User: The target is a MafI family immunity protein from Pseudomonadota: MDIKTKISRFGEGLKGRLEPSIIDYDLEYIGNNEIVLAFEMLCDHIANYNVKLRQDEYNQIICIVNELKLDLNERYQYINPERNP

The starting nanobody is: DVQLVESGGGLVQPGGSLRLSCAASGFTDSRYSMGWFRQAPGKEREFIGAIYVINGRTYYADSEQGRFTISRDNSKNTLYLQMNSLRPEDTAVYYCAKRRLFAMPLSRPEFYDYWGQGTLVTVSS

Folding the sequences together gives this model.
């Protein structure tokens, strides 16, 4: 499964916990070769709207971070359900 | 390199309006958000709201009652805070700040990397 599809499916899975229009807006960036922006905006909205992720969803985020070769540091710990149950 | 400069503060009567500006320079991309905070004497910095630079989407603190509006002029790289129906309790130093997209709450001041020096707003009869 390619990275664009992973991000799109991940975003679609949040509909119902995050306003669909926010998700659709973020995912539009995939079509403009803005894959990293789409993912980063989506993760930022997860944090700001207090979306509670399942552990499998958080694991998907970490996999995407690694595939995109993004700097992990402590960036995603606020949305980690083990750290913020 | 990165610099944020607030302006537009001053003395205003209760019920009045004021528009603050934040001039931003030294940024190389648009993958960030900008926020407005304020700090009254002896109090913690309080989040007012933020804007995502790339698409202009705004977010306001839950305590905000619609009196303040955040906007941005992309051509001048300038952030604005329009404040209406001002009250004495709005007296504070107002700061603009910048944060990268970081999967962190917009309301948390500790996640903003760059801060202006602030502009004083005094609301008094």
């Amino acid at each position: 499964m390619d990275i664009k599809t992973k991000i799109s499916r991940f975003g679609e899975g949040l509909k119902g916990r995050l306003e669909p229009s926010i998700i659709d807006y973020d995912l539009e960036y995939i079509g403009n070769n803005e894959i990293v922006l789409a993912f980063e905006m989506l993760c930022d909205h997860i944090a700001n709207y207090n979306v509670k992720l399942r552990q499998d969803e958080y694991n998907q985020i970490i996999c995407i971070v690694n595939e995109l070769k993004l700097d992990l540091n402590e960036r995603y710990q606020y949305i980690n359900p083990e750290r913020n149950p | 390199d990165v610099q944020l400069v607030e302006s537009g503060g001053g003395l205003v009567q209760p019920g009045g309006s004021l528009r603050l500006s934040c001039a931003a320079s030294g940024f190389t991309d648009s993958r960030y958000s900008m926020g407005w905070f304020r700090q009254a004497p002896g109090k913690e910095r309080e989040f007012i709201g933020a804007i995502y630079v790339i698409n202009g989407r705004t977010y306001y603190a839950d305590s905000e009652q619609g009196r303040f509006t955040i906007s941005r002029d992309n051509s001048k790289n300038t952030l604005y805070l329009q404040m209406n129906s001002l009250r004495p309790e709005d007296t504070a130093v107002y700061y603009c700040a910048k944060r990268r997209l970081f999967a962190m709450p917009l309301s948390r001041p500790e996640f903003y990397d760059y801060w202006g020096q602030g502009t004083l707003v005094t609301v008094s009869s």

How does it sit on the target?

Reply: It lies across a mostly helical surface around target D44. With each chain numbered sequentially, binder Y52, R99 and the backbone of F102 and A103 all bond to that aspartate. Binder R31 pairs with target E40, while CDR2 reaches target Y25 and Y29. All structures and effects on binding here are computed predictions, not measurements.

User: What does L106P do? Binder L106 rests against target N48 and hydrogen-bonds to it through the backbone.

Reply: Predicted binding is much weaker, and no reliable pose emerges. Proline lacks an amide hydrogen and restricts the backbone, so it may break that bond or distort CDR3.

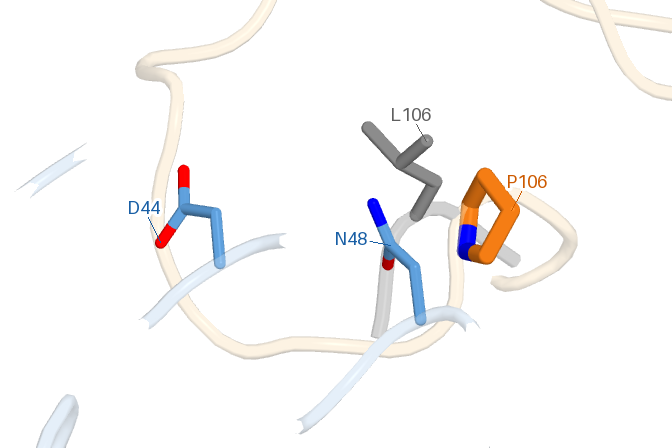
L106P near target D44 and N48, with the old side chain gray, the new one orange and target residues blue. These views use one predicted model apiece and draw its polar contacts as dashes; the text follows the consensus of the predictions, so the two can differ.

User: And L101K? The leucine touches target E40 and M41, and its backbone bonds to R75.

Reply: The modelled interface deteriorates sharply, leaving the placement uncertain. Despite the acids nearby, this spot probably suits a nonpolar side chain better than a partly buried charge.

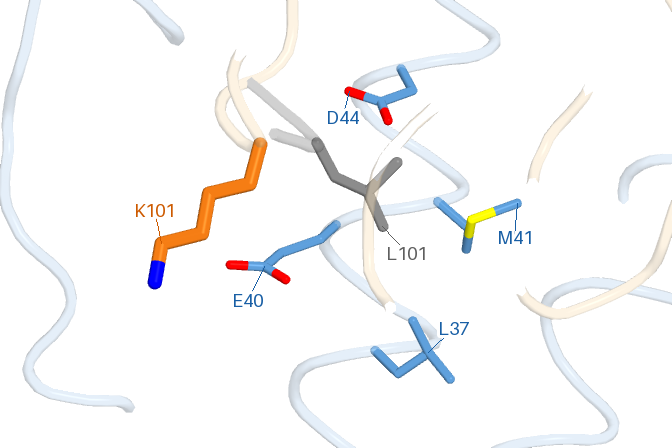
L101K beside target L37, E40, M41 and D44.

User: Binder Y52 contacts target M41, D44 and H45, hydrogen-bonding to D44. What about Y52F?

Reply: It is expected to reduce affinity. The ring still meets target D44 and H45, but the hydrogen bond goes, and both it and binder L101 lose target M41. The missing hydroxyl is the likely cause.

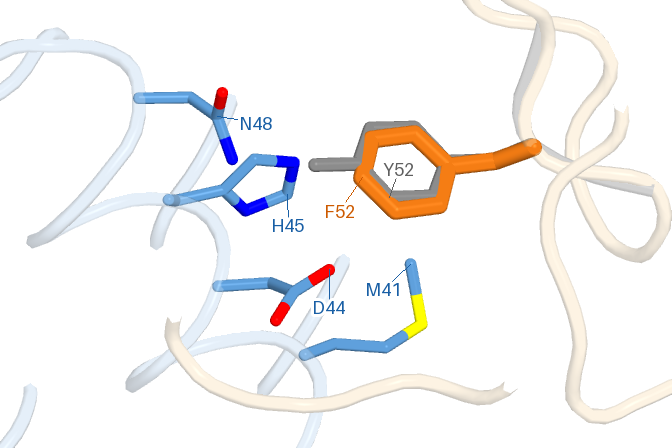
Y52F beside target M41, D44 and H45.

User: How does I54V fare, where the isoleucine lies against target Y29 and M41?

Reply: Predicted binding is stronger, and this variant becomes the current lead. The smaller valine touches the same residues, so the contacts don't explain the gain.

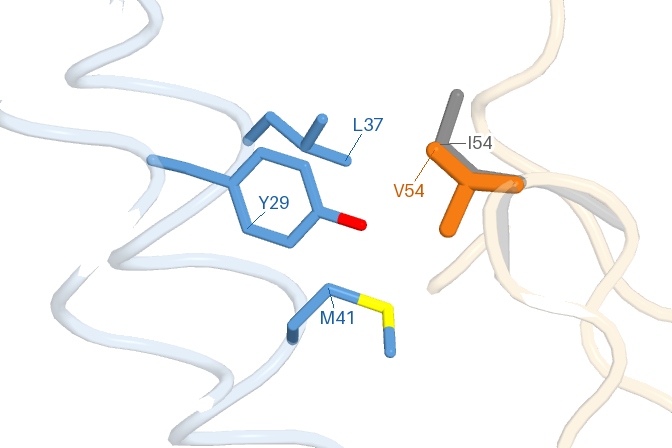
I54V among target Y29, L37 and M41.

User: What about N55D/A103G? Binder N55 touches target Y25, while A103 meets target C43 and Y76 and has a backbone bond to D44.

Reply: The modelled interface improves, and both replacements carry forward. D55 keeps target Y25 and adds a hydrogen bond to Y29; G103 retains only the backbone bond. Binder R31 gains target E34, R57 gains Y25, and V54 shifts from M41 to L37. These contacts may outweigh the lost packing, though neither replacement is isolated.

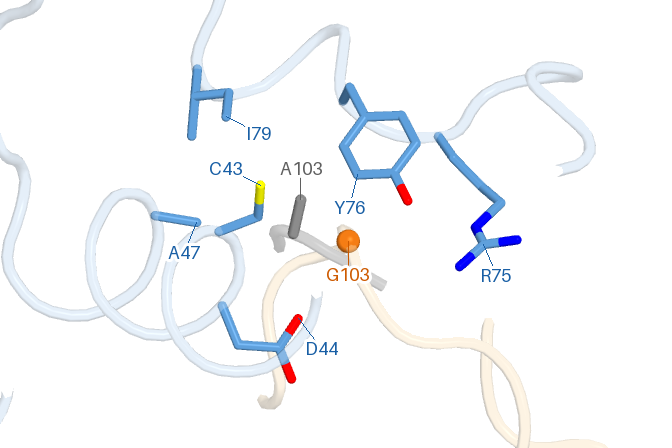
A103G near target C43, D44 and Y76.

User: And Y52M/F102N? Here binder Y52 bonds to target D44, and F102 covers target L37, E40, M41 and D44, with a backbone bond to R75.

Reply: Predicted binding is greatly reduced. M52 touches target D44 and H45 without a hydrogen bond, while N102 touches R75 and bonds to D44 through its backbone. Binder R57 also loses its salt bridge to target D26. Removing both aromatic rings plausibly loosens the center.

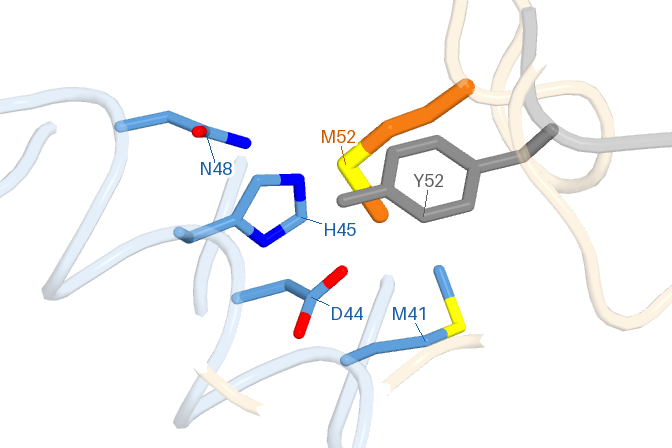
Y52M beside target M41, D44 and H45.

User: What does S30R/S33A/G103A do? Neither serine has a lasting target contact, and G103 offers only its backbone bond to target D44.

Reply: It is expected to enhance affinity and becomes the current lead. R30 takes over target E34 from binder R31, A33 makes no stable contact, and A103 regains target C43 and Y76. The restored methyl group may help, but the credit cannot be divided.

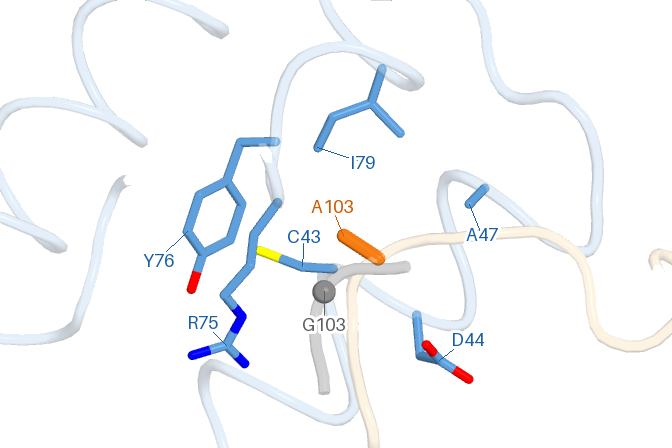
G103A near target C43, D44 and Y76.

User: How about Y52K/A103Y? Both old residues bond to target D44, with the alanine nestled against C43 and Y76.

Reply: Predicted binding is far weaker, with no dependable pose. Lysine removes the aromatic packing, and tyrosine may be too large for the alanine's space.

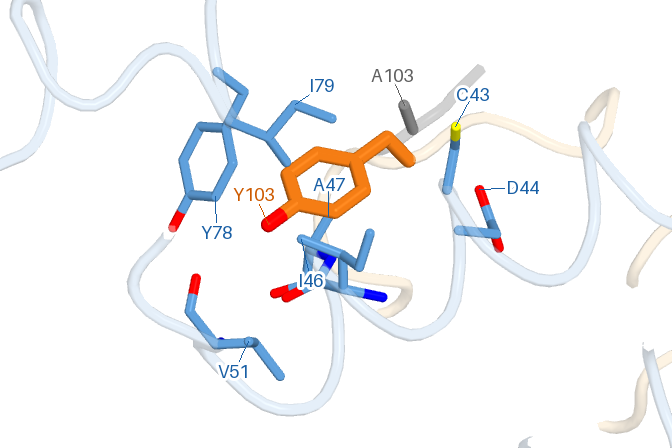
A103Y overlaid on the earlier design's pose, near target C43, D44, A47 and Y78.

User: And S107N, at a serine with no persistent target contact?

Reply: Predicted binding is essentially unchanged, so the serine stays. Asparagine only grazes target N48, suggesting a peripheral position.

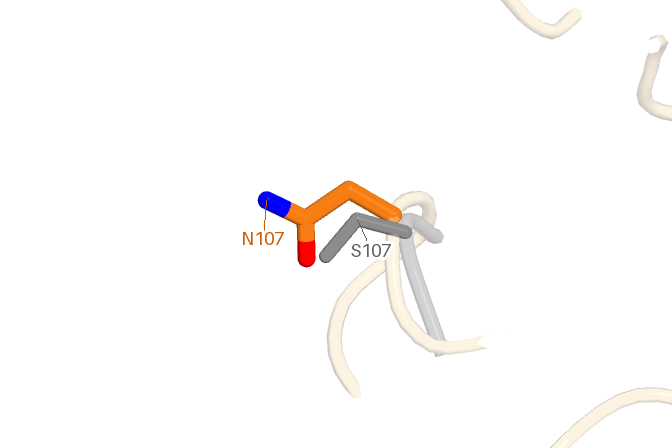
S107N, with no target residue close enough to draw.

User: What about Y52F/L101Y/A103L? Binder Y52 bonds to target D44, L101 lies on target E40 and M41, and A103 on C43 and Y76.

Reply: The modelled interface deteriorates severely, and the nanobody cannot be placed reliably. Larger CDR3 side chains may crowd the surface, compounding the loss of the hydroxyl.

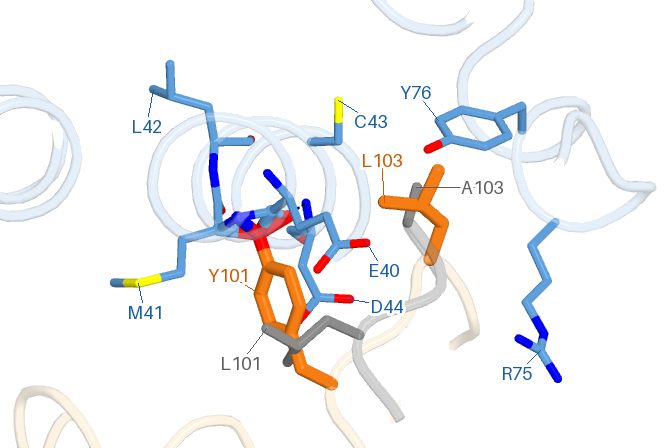
A103L and L101Y near target E40, M41, C43 and Y76.

User: And D55F/R57I/L106P? Binder D55 bonds to target Y29, R57 pairs with target D26, and both touch Y25. Binder L106 holds target N48.

Reply: A large drop in affinity is expected, and no convincing pose forms. L106P alone has that effect on the starting design, so this says little about the other replacements.

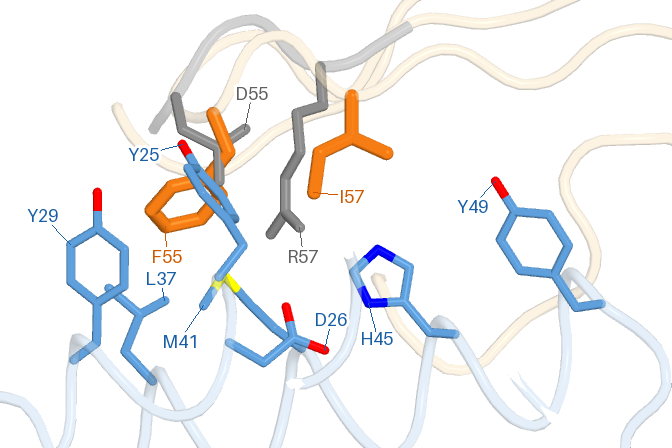
D55F and R57I near target Y25, D26 and Y29.

User: What happens with R30D/V54I/D55N? Binder R30 pairs with target E34, V54 touches target L37, and D55 engages Y25 and Y29.

Reply: Predicted binding is much reduced. D30 loses target E34, I54 touches Y29 and L37, and N55 only brushes Y29 and M41. Binder R31 switches from target E40 to E34, and R57 loses Y25 and D26. Disruption of this charge network is a plausible cause.

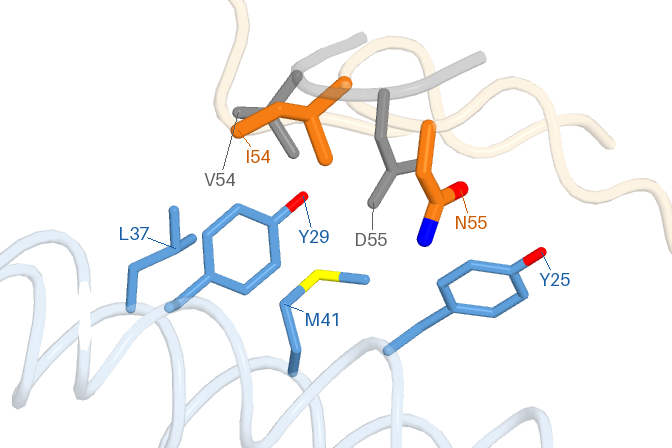
V54I and D55N near target Y25, Y29, L37 and M41.

User: How does R30A/L101H/P105N fare? The arginine pairs with target E34, the leucine covers E40 and M41, and the proline meets Y78.

Reply: Predicted binding weakens greatly, without a trustworthy pose. A polar residue at binder position 101 may fit poorly, as lysine seems to, and losing proline could loosen the loop.

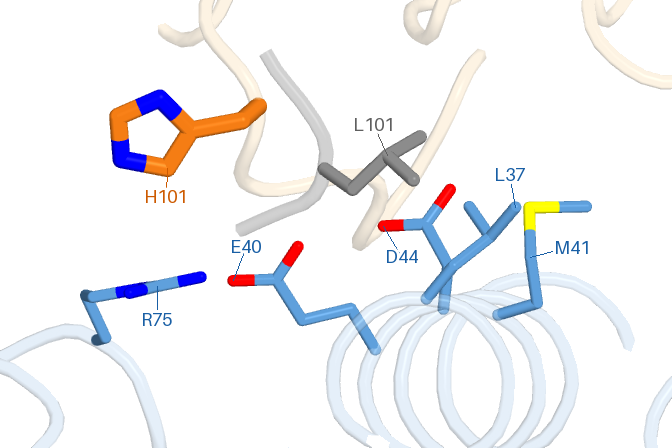
L101H overlaid on the earlier design's pose, near target E40, M41 and R75.

User: What about Y52K alone, replacing the ring that contacts target M41, D44 and H45?

Reply: The modelled interface deteriorates drastically, and the pose is unresolved. Lysine could in principle pair with target D44, but a flexible cation apparently cannot stand in for a rigid ring carrying a hydroxyl.

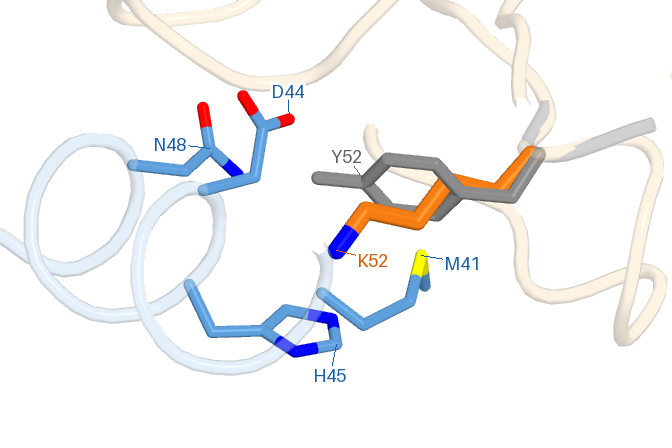
Y52K overlaid on the earlier design's pose, near target M41, D44 and H45.

User: And R31V/D55G? Binder R31 touches target L37 and pairs with E40; binder D55 engages target Y25 and Y29.

Reply: This is expected to reduce affinity substantially. V31 keeps target L37 but cannot form the salt bridge, and G55 has no lasting contact. Binder V54 loses target L37, and R57 moves from Y25 and D26 to I22. Polar losses in both loops probably contribute.

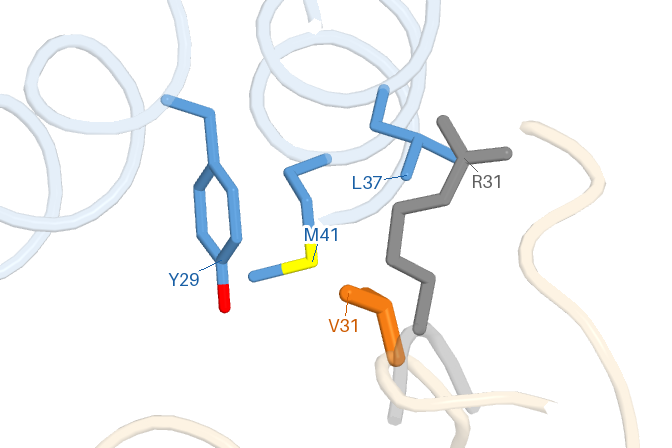
R31V near target Y29, L37 and M41, with the old binder overlaid on the new pose.

User: What does D55W do, given the aspartate's contact with target Y25 and bond to Y29?

Reply: Predicted binding is weaker. Tryptophan spreads over target I22, Y25, M41 and H45, but the Y29 bond goes, and binder R57 loses target Y25 and D26. Extra packing apparently doesn't repay those losses.

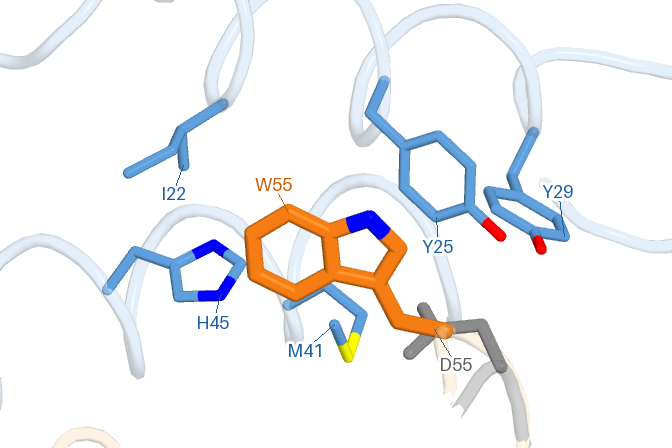
D55W among target I22, Y25, Y29, M41 and H45.

User: How does Y52F behave in the current lead, where the tyrosine still bonds to target D44 and touches M41 and H45?

Reply: Predicted binding is reduced. Phenylalanine keeps all the packing partners and loses only the hydrogen bond, which points more clearly to the hydroxyl.

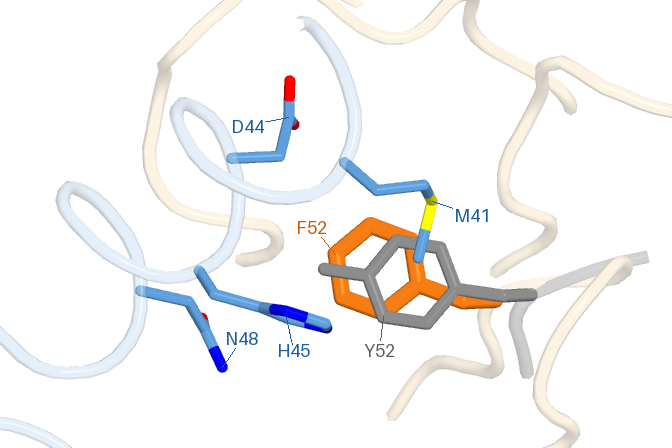
Y52F against target M41, D44 and H45.

User: And R30K, at the arginine paired with target E34?

Reply: Predicted binding stays about level, and arginine is kept. Lysine makes no stable target contact, so that salt bridge seems dispensable.

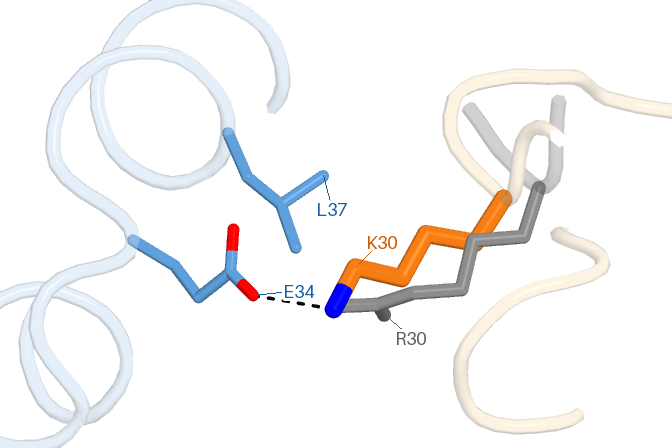
R30K near target E34 and L37.

User: What about V54I/D55E? The valine touches target L37, and the aspartate engages Y25 and Y29.

Reply: The modelled interface deteriorates. I54 adds target Y29, M41 and a backbone bond to Y25. E55 bonds to target H45 instead of Y29 and approaches D26, while binder R57 loses target Y25 and D26. Repulsion between the acids and the lost salt bridge may outweigh the additions.

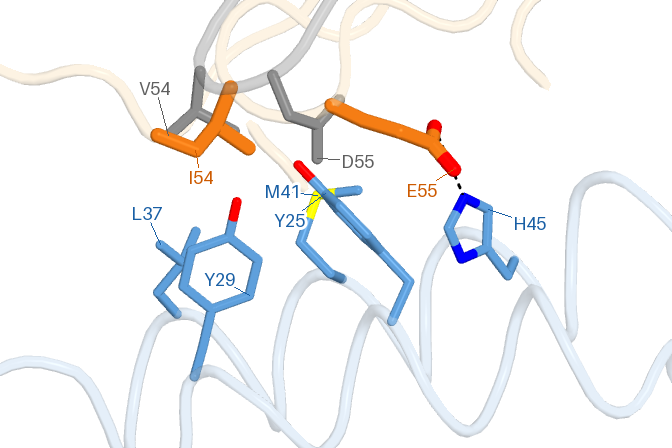
D55E and V54I near target Y25, Y29, M41 and H45.

User: Which design is best overall?

Reply: The one carrying S30R/S33A/I54V/N55D, with a confidently modelled interface and much stronger predicted binding than the start: DVQLVESGGGLVQPGGSLRLSCAASGFTDRRYAMGWFRQAPGKEREFIGAIYVVDGRTYYADSEQGRFTISRDNSKNTLYLQMNSLRPEDTAVYYCAKRRLFAMPLSRPEFYDYWGQGTLVTVSS

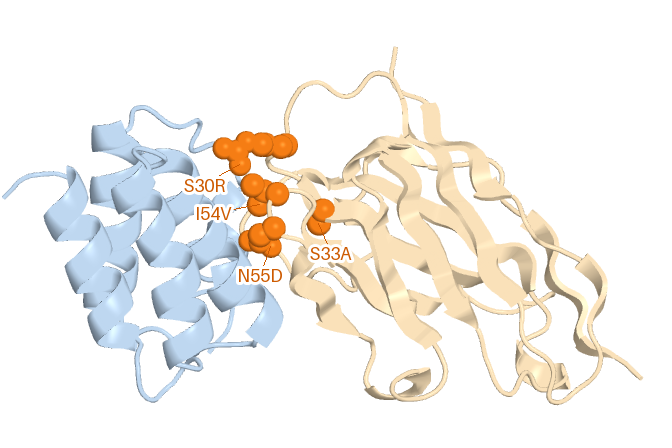
The final complex, with the target pale blue, the binder pale orange and side chains that differ from the start as orange spheres.

User: What does this target want from a binder?

Reply: The predictions favor surrounding target D44 with binder Y52, R99 and the CDR3 backbone, with both ring and hydroxyl at position 52. Nearby, they favor leucine at binder 101, a small residue at 103, and L106 with its backbone bond to target N48.

Further out, they favor compact V54 and a short acid at binder 55, bonding to target Y29 while binder R57 pairs with target D26. Binder R31 against target E40 also looks useful, though that evidence, like the evidence at 103, comes from combined replacements. Binder positions 30 and 107 tolerate conservative changes.

The predictions argue against lysine at binder 52 or 101, proline at 106, probably bulk at 103, and added packing at 55 that costs the surrounding polar contacts.